A tyrosine in a loop of the pilin assembly protein marks the site explored here, between a pair of strands and helices bearing leucine, arginine and glutamate side chains. The binder is a helical miniprotein of 65 residues.

Target: MKIRELAQHWEENAKGRLSKTAYRIHLDVEAAARLAALSEMYPKRQTEELLGELIGAALEELEASFPYIQGRQVVATDEEGDPLYEDIGPTPRFLALSRQHLQLMASQSDKPKH

Starting binder: SMKEILAYAVNKKVHDLYEEGPTPEKVKKLIAFVEKVKPMMGDFEKAYLQRVINRLKDLLAELEQ

A model of the two together, with the target as the first chain:
Amino acid sequence: MKIRELAQHWEENAKGRLSKTAYRIHLDVEAAARLAALSEMYPKRQTEELLGELIGAALEELEASFPYIQGRQVVATDEEGDPLYEDIGPTPRFLALSRQHLQLMASQSDKPKH
Amino acid sequence: SMKEILAYAVNKKVHDLYEEGPTPEKVKKLIAFVEKVKPMMGDFEKAYLQRVINRLKDLLAELEQ
């Protein structure tokens, strides 16, 4: 979800799935003040929920910013027969690690199947 | 894995799009390609490919203004 879409999302009563992993941080004073202002503007969401959704949007932007760096190895061909080269940039490692952590965290989900 | 190989294919095509100069027709063609690949993937890769599609749709909207 794009950051410009978050304000409308917060006015709508939608919720995501949360991991059991928690982080403790101290924000810069200006960032903390701006987050507090958002919490007053969107009282249907807790401050922690707003922060979590802001981090999610920032991670999507970071993911999009990773450069494709063409390796030397052809790893597949497309439907037109053109070679598809390995990406030796950050994206494959970021996605592989993200998948690994997601699989672990999803198995520890707050929503048991029983 | 085969799913990672398809993700590499998408990254190369996005890179080539920008290197060649994006046009509405090229962007629409790439969106169609990614939409075709997406249902072949597991849930993690579907979510990633949907994010790629959304960014390409935003680019298309920019180019058509």

All structures and effects on binding here are a model's best guesses, not measurements. Each step makes mutations in the template, the best binder so far.

At the start, the binder's first helix lies along the target's strands and loops, near Tyr68 and Leu84. Its third helix faces the target's helices, from Glu60 to Leu102.

Is the S1P+K13Q variant predicted to be worse at binding than the template?

Result: No, they are comparable, and the template stays. Position 1, at the binder's tip, has no lasting contact either way. In the first helix, Lys13 forms a salt bridge with target Asp78, whereas neutral Gln13 rests on target Leu84. Binder Asp58 also loses its salt bridges, so these charge pairs seem dispensable.

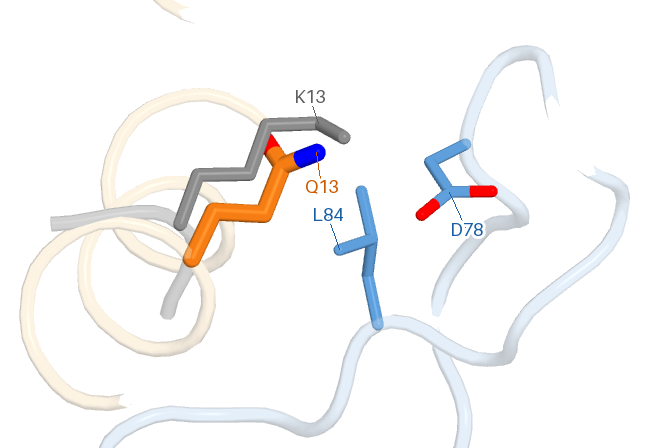
K13Q near target Asp78 and Leu84, with the old side chain gray, the new one orange and target residues blue. Here and below, any dashes link polar atoms that lie close in one sampled model; a bond that most other predictions lack is treated as absent in the text.

With H15S+V37K, is the binder expected to become less sticky toward the target?

Result: No, it is predicted to be far stickier, and this becomes the template. In the first helix, His15 leans on target Tyr68, which the smaller serine only grazes. Position 37, in the second helix, has no steady contact before or after. Binder Tyr8 gains target Val75 and Leu84, so less bulk at 15 may let the helix settle, though neither mutation is tested alone.

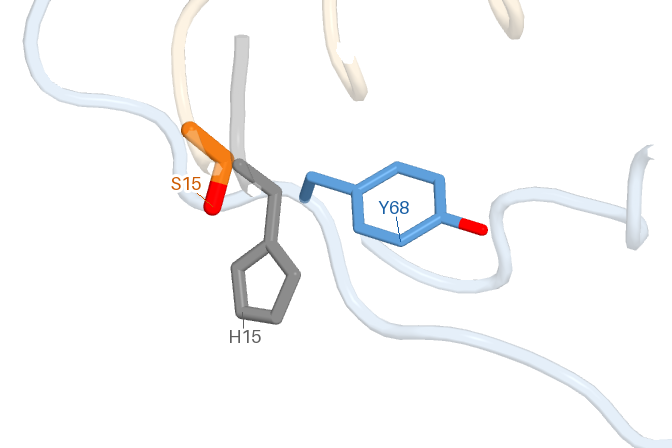
H15S beside target Tyr68.

Does the Y8H+F44M variant bind less well than the template in the model?

Result: Yes, far less well, and it is dropped. Tyr8, in the first helix, spreads over target Val75, Leu84, Glu86, Asp87 and Pro92; histidine keeps only Pro92. In the third helix, Phe44 lies against target Leu95, Ser98, Arg99 and Leu102, while methionine misses Leu95. The binder shifts, plausibly because both helices lose nonpolar contact.

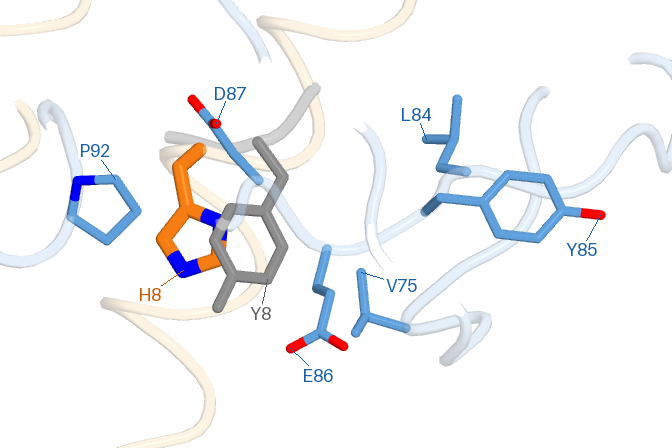
Y8H among target Val75, Leu84, Glu86, Asp87 and Pro92.

Is F44Y+E45I predicted to be a worse binder than the template?

Result: Yes, worse, so the template stands. Tyr44 keeps phenylalanine's contacts and adds hydrogen bonding to the target backbone. Next door, Glu45 has a salt bridge with target Arg99, but isoleucine finds no regular partner. That loss, or the cost of stripping water from the new hydroxyl, may outweigh the gain.

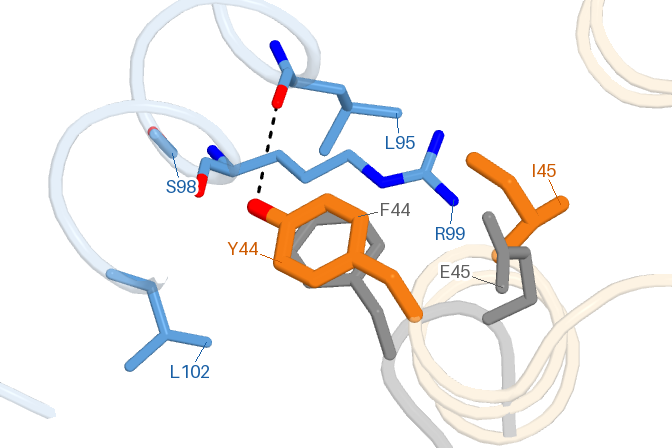
F44Y+E45I facing target Leu95, Ser98, Arg99 and Leu102.

Should N11P+S15A make the binder less sticky?

Result: No, predicted stickiness is about equal, and the template is kept. Asn11, in the first helix, hydrogen-bonds to target Asp87 and Thr91. Proline cannot, and merely brushes target Tyr68 and Asp87. Ala15, like serine, hardly reaches Tyr68. The binder moves and its Tyr8 loses contacts, so the tie is hard to explain, but Asn11's bonds look optional.

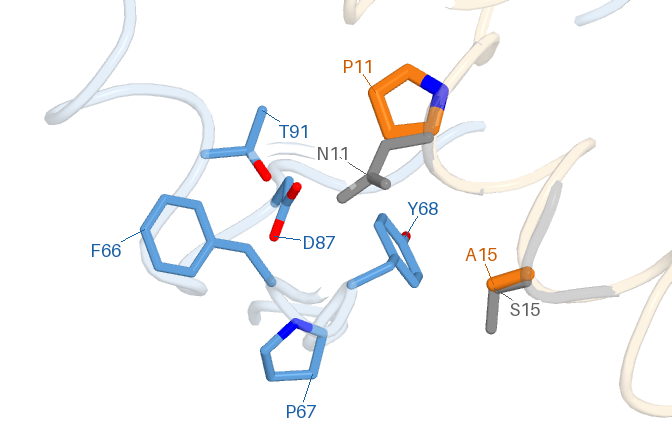
N11P+S15A near target Tyr68, Asp87 and Thr91.

Is the F44L+R51A variant expected to bind less well than the template?

Result: Yes, much less well, and it is discarded. Leu44 is hydrophobic but lacks a broad ring, and it loses target Leu95. Further along the third helix, Ala51 still touches target Glu60 but gives up arginine's salt bridge with target Glu63. Either loss could be responsible.

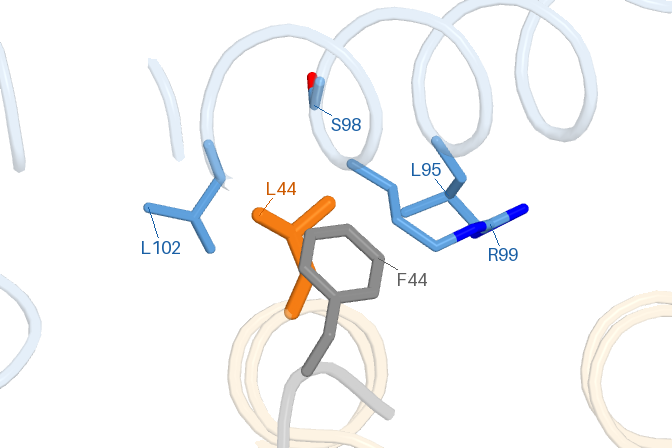
F44L against target Leu95, Ser98, Arg99 and Leu102.

Is Y48T+R55E worse at binding than the template, as modelled?

Result: Yes, far worse, and neither mutation is kept. In the third helix, Tyr48 spans target Glu63 and Leu95, and Arg55 rests on target Ala64. The variant has no reliable placement. Threonine is probably too short for that span, and glutamate brings negative charge toward an already acidic helix.

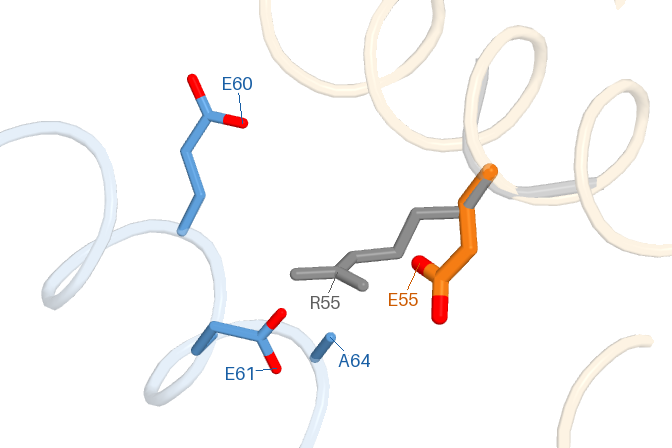
R55E, laid onto the template's pose, near target Glu60, Glu61 and Ala64.

With I5V+F44Q, does predicted stickiness fall?

Result: Yes, sharply, and the template stays. In the first helix, Ile5 touches target Ala76, while valine meets target Val75 instead. Gln44 hydrogen-bonds to the backbone of target Leu95, but of phenylalanine's packing it retains only Arg99, and the binder shifts. A polar amide seems a poor match for this leucine-lined patch.

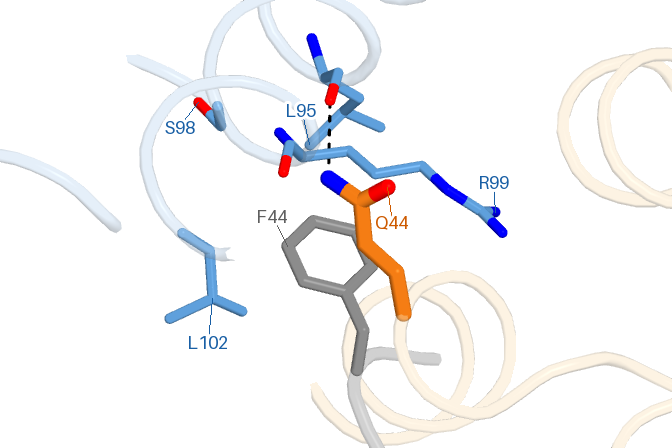
F44Q beside target Leu95, Ser98, Arg99 and Leu102.

Does the model have K12Y+Y48N binding less well than the template?

Result: Yes, far less well, so it is set aside. Lys12, in the first helix, lies against target Tyr68, and Tyr48 covers target Glu63 and Leu95. The variant cannot be placed with confidence, so its contacts are unknown. Short, polar asparagine may leave Leu95 uncovered, and a ring at 12 may also hurt.

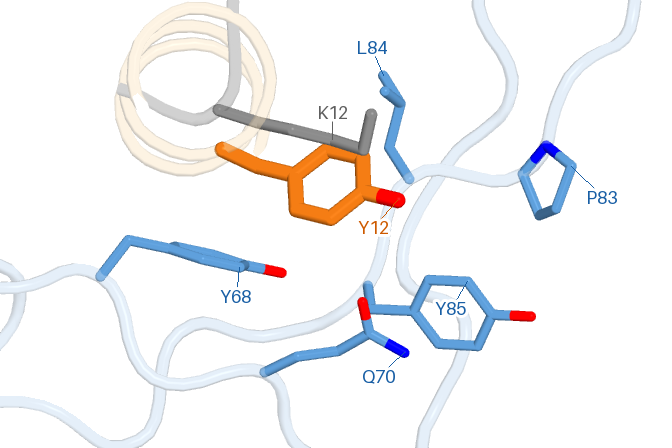
K12Y near target Tyr68, Leu84 and Tyr85.

Is the N11D+Y48F variant predicted to be worse than the template?

Result: Yes, much worse, and it is not kept. Asp11 trades asparagine's hydrogen bonds for a negative charge close to target Asp87. Phe48 keeps tyrosine's contacts with target Glu63 and Leu95. Since proline is tolerated at 11, repulsion is a likelier cause than the lost bonds, although the missing hydroxyl at 48 could also matter.

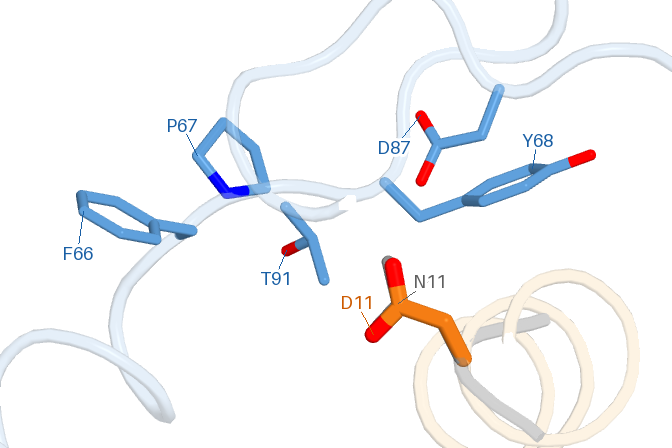
N11D near target Tyr68, Asp87 and Thr91.

Is the binder expected to be less sticky with K3D+E45Y?

Result: No, it is predicted to be stickier, and this becomes the template. Lys3, early in the first helix, sits against target Arg99, positive beside positive; aspartate has no steady contact. Tyr45 exchanges glutamate's salt bridge with Arg99 for packing on target Leu95. Relieving the repulsion and covering more leucine surface may both help.

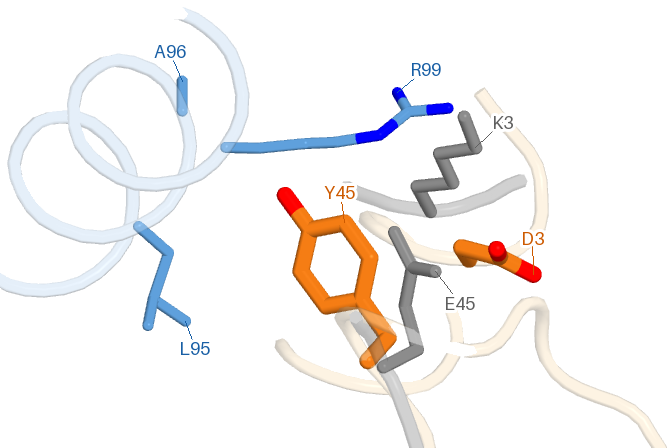
E45Y and K3D by target Leu95, Ala96 and Arg99.

Does K12Y+Y45I bind less well than the new template in the model?

Result: Yes, far less well, and it is dropped. Tyr12 keeps lysine's contact with target Tyr68 and adds target Leu84 and Tyr85. Ile45, however, loses target Leu95 and scarcely reaches Arg99. The binder shifts, and its Tyr8 leaves target Val75, Glu86 and Asp87. The extra contacts at 12 may come at the expense of the overall fit.

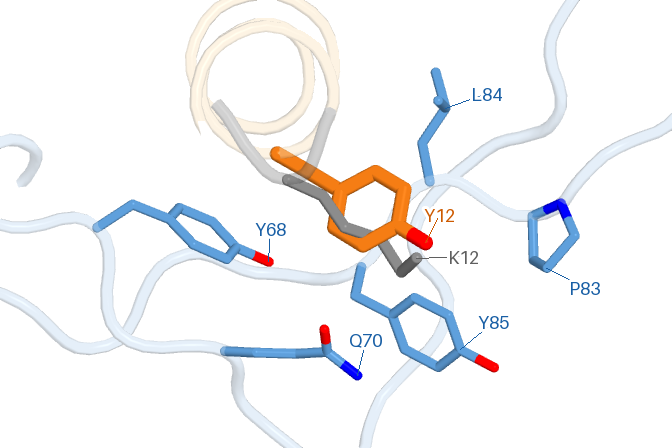
K12Y among target Tyr68, Leu84 and Tyr85.

Is Y8H+V52I predicted to be worse at binding than the template?

Result: No, they are comparable, and the template is unchanged. His8 gives up tyrosine's contacts with target Val75 and Pro92, but meets Leu84 and hydrogen-bonds to Tyr68 and the backbone of Tyr85 and Asp87. Position 52, in the third helix, stays off the interface. Polar bonds apparently make up for the smaller ring, which casts suspicion on F44M in the earlier pairing, though that template differs.

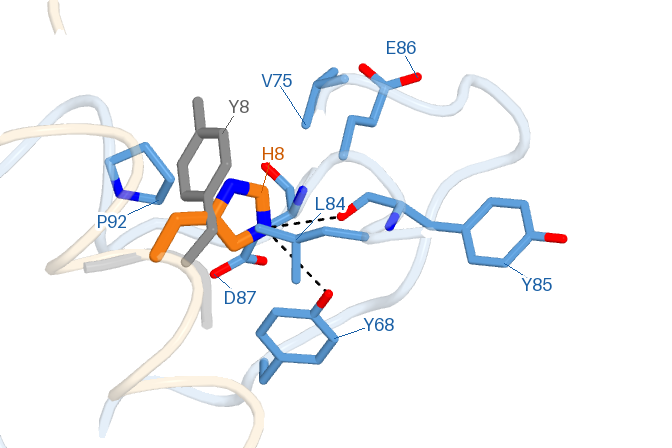
Y8H among target Tyr68, Leu84, Tyr85, Glu86 and Asp87.

Should K12R+F44L leave the binder less sticky?

Result: Yes, less sticky by prediction, so the template holds. Arg12 stays on target Tyr68, adding a salt bridge with target Asp78 and a hydrogen bond to the Pro83 backbone. Leu44 keeps target Leu95 this time but loses Leu102. The new polar contacts seem not to repay the loss of the ring.

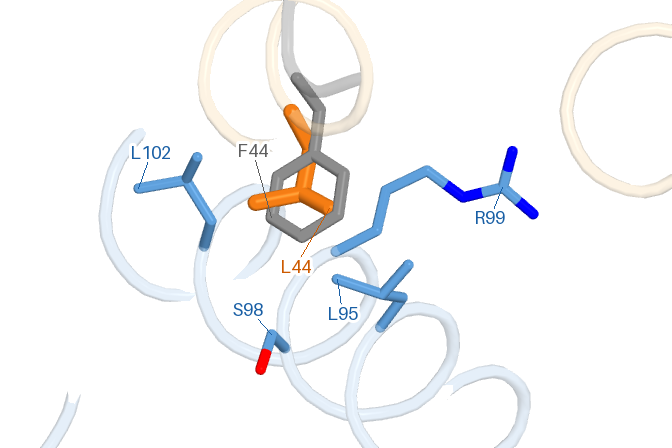
F44L facing target Leu95, Ser98, Arg99 and Leu102.

Is F44L+Y45W expected to bind less well than the template?

Result: Yes, much less well, and it is discarded. Trp45 lies on target Leu95 as tyrosine does, but Leu44 now misses both Leu95 and Leu102. A larger ring next door apparently cannot replace the one at 44, and its bulk may add to the problem.

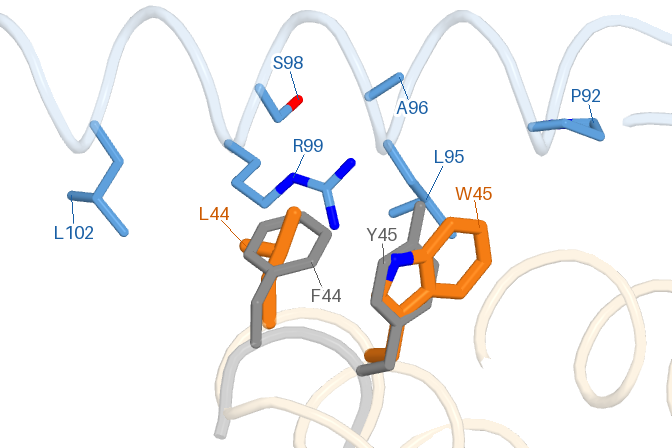
F44L+Y45W near target Leu95, Arg99 and Leu102.

Is the S15A+Y48G variant modelled as a worse binder than the template?

Result: Yes, far worse, and the template stays. No dependable binding position emerges. Ser15 touches target Tyr68 in the template, and alanine there is tolerated in an earlier step, making Gly48 the stronger suspect. Glycine offers no side chain to target Glu63 and Leu95, and it tends to loosen helices.

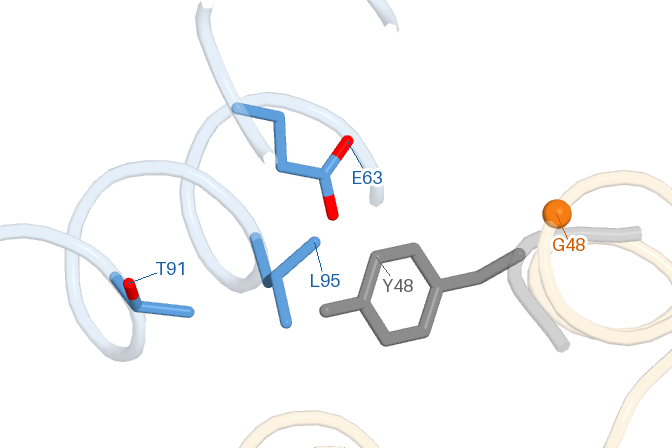
Y48G near target Glu63, Thr91 and Leu95.

With F44L+Y48T, is the binder predicted to lose stickiness?

Result: Yes, a great deal, and neither mutation is kept. The mutations remove two rings, a helical turn apart, that share target Leu95, and the model finds no convincing pose. The other F44L variants can still be placed, so threonine at 48 probably tips the balance.

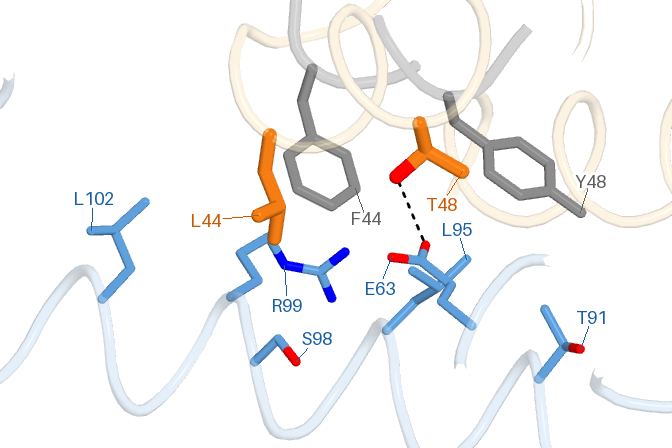
F44L+Y48T near target Glu63, Leu95, Arg99 and Leu102.

Does Y8K+Y48D bind less well than the template, according to the model?

Result: Yes, far less well, and it is dropped. The placement is again uncertain. Flexible lysine replaces the ring lying between target Val75 and Pro92, while aspartate puts a short, negative side chain where tyrosine meets target Glu63 and Leu95. Lost packing and repulsion could both contribute.

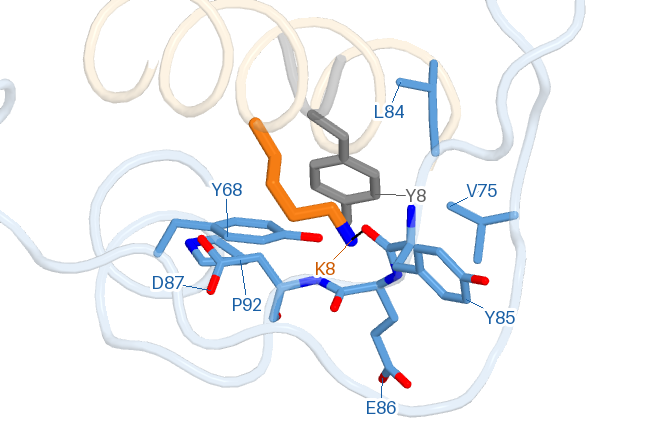
Y8K among target Tyr68, Val75, Glu86, Asp87 and Pro92.

The best design overall carries K3D+H15S+V37K+E45Y and is predicted to bind far better than the starting binder. Its modelled interface is confident and includes a salt bridge from Lys37 to target Glu79, which is not seen when that lysine first appears.

Final binder: SMDEILAYAVNKKVSDLYEEGPTPEKVKKLIAFVEKKKPMMGDFYKAYLQRVINRLKDLLAELEQ

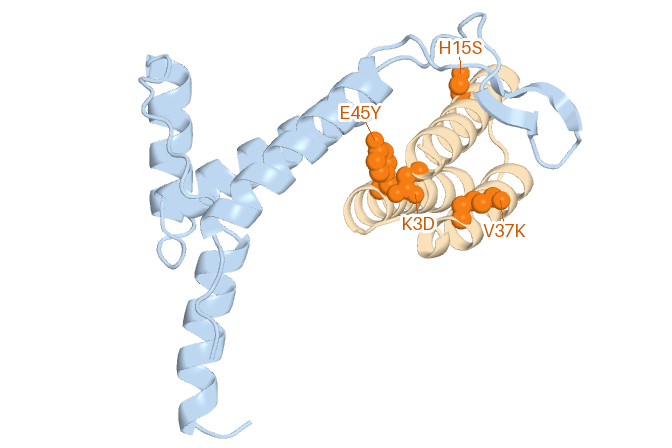
The final complex, with the target pale blue, the binder pale orange and the side chains that differ from the start as orange spheres.

What does this target want from a binder? The predictions favor aromatic rings on the binder's third helix, gathered around target Leu95: Phe44 reaching to Leu102, Tyr45 alongside, and Tyr48 extending to Glu63. Every variant that replaces Phe44 or Tyr48 fares worse, and all those without a ring at 48 lack a trustworthy pose, though each also carries a second mutation. Binder Arg51 and Arg55 complement the acidic stretch around target Glu63.

On the binder's first helix, the predictions favor tyrosine or a hydrogen-bonding histidine at 8, with Ala9 on target Leu84, and Lys12 and a small residue at 15 beside target Tyr68. They argue against like charges, whether positive at 3 near target Arg99 or negative at 11, 48 and 55, and against giving up aromatic packing for extra polar contacts elsewhere.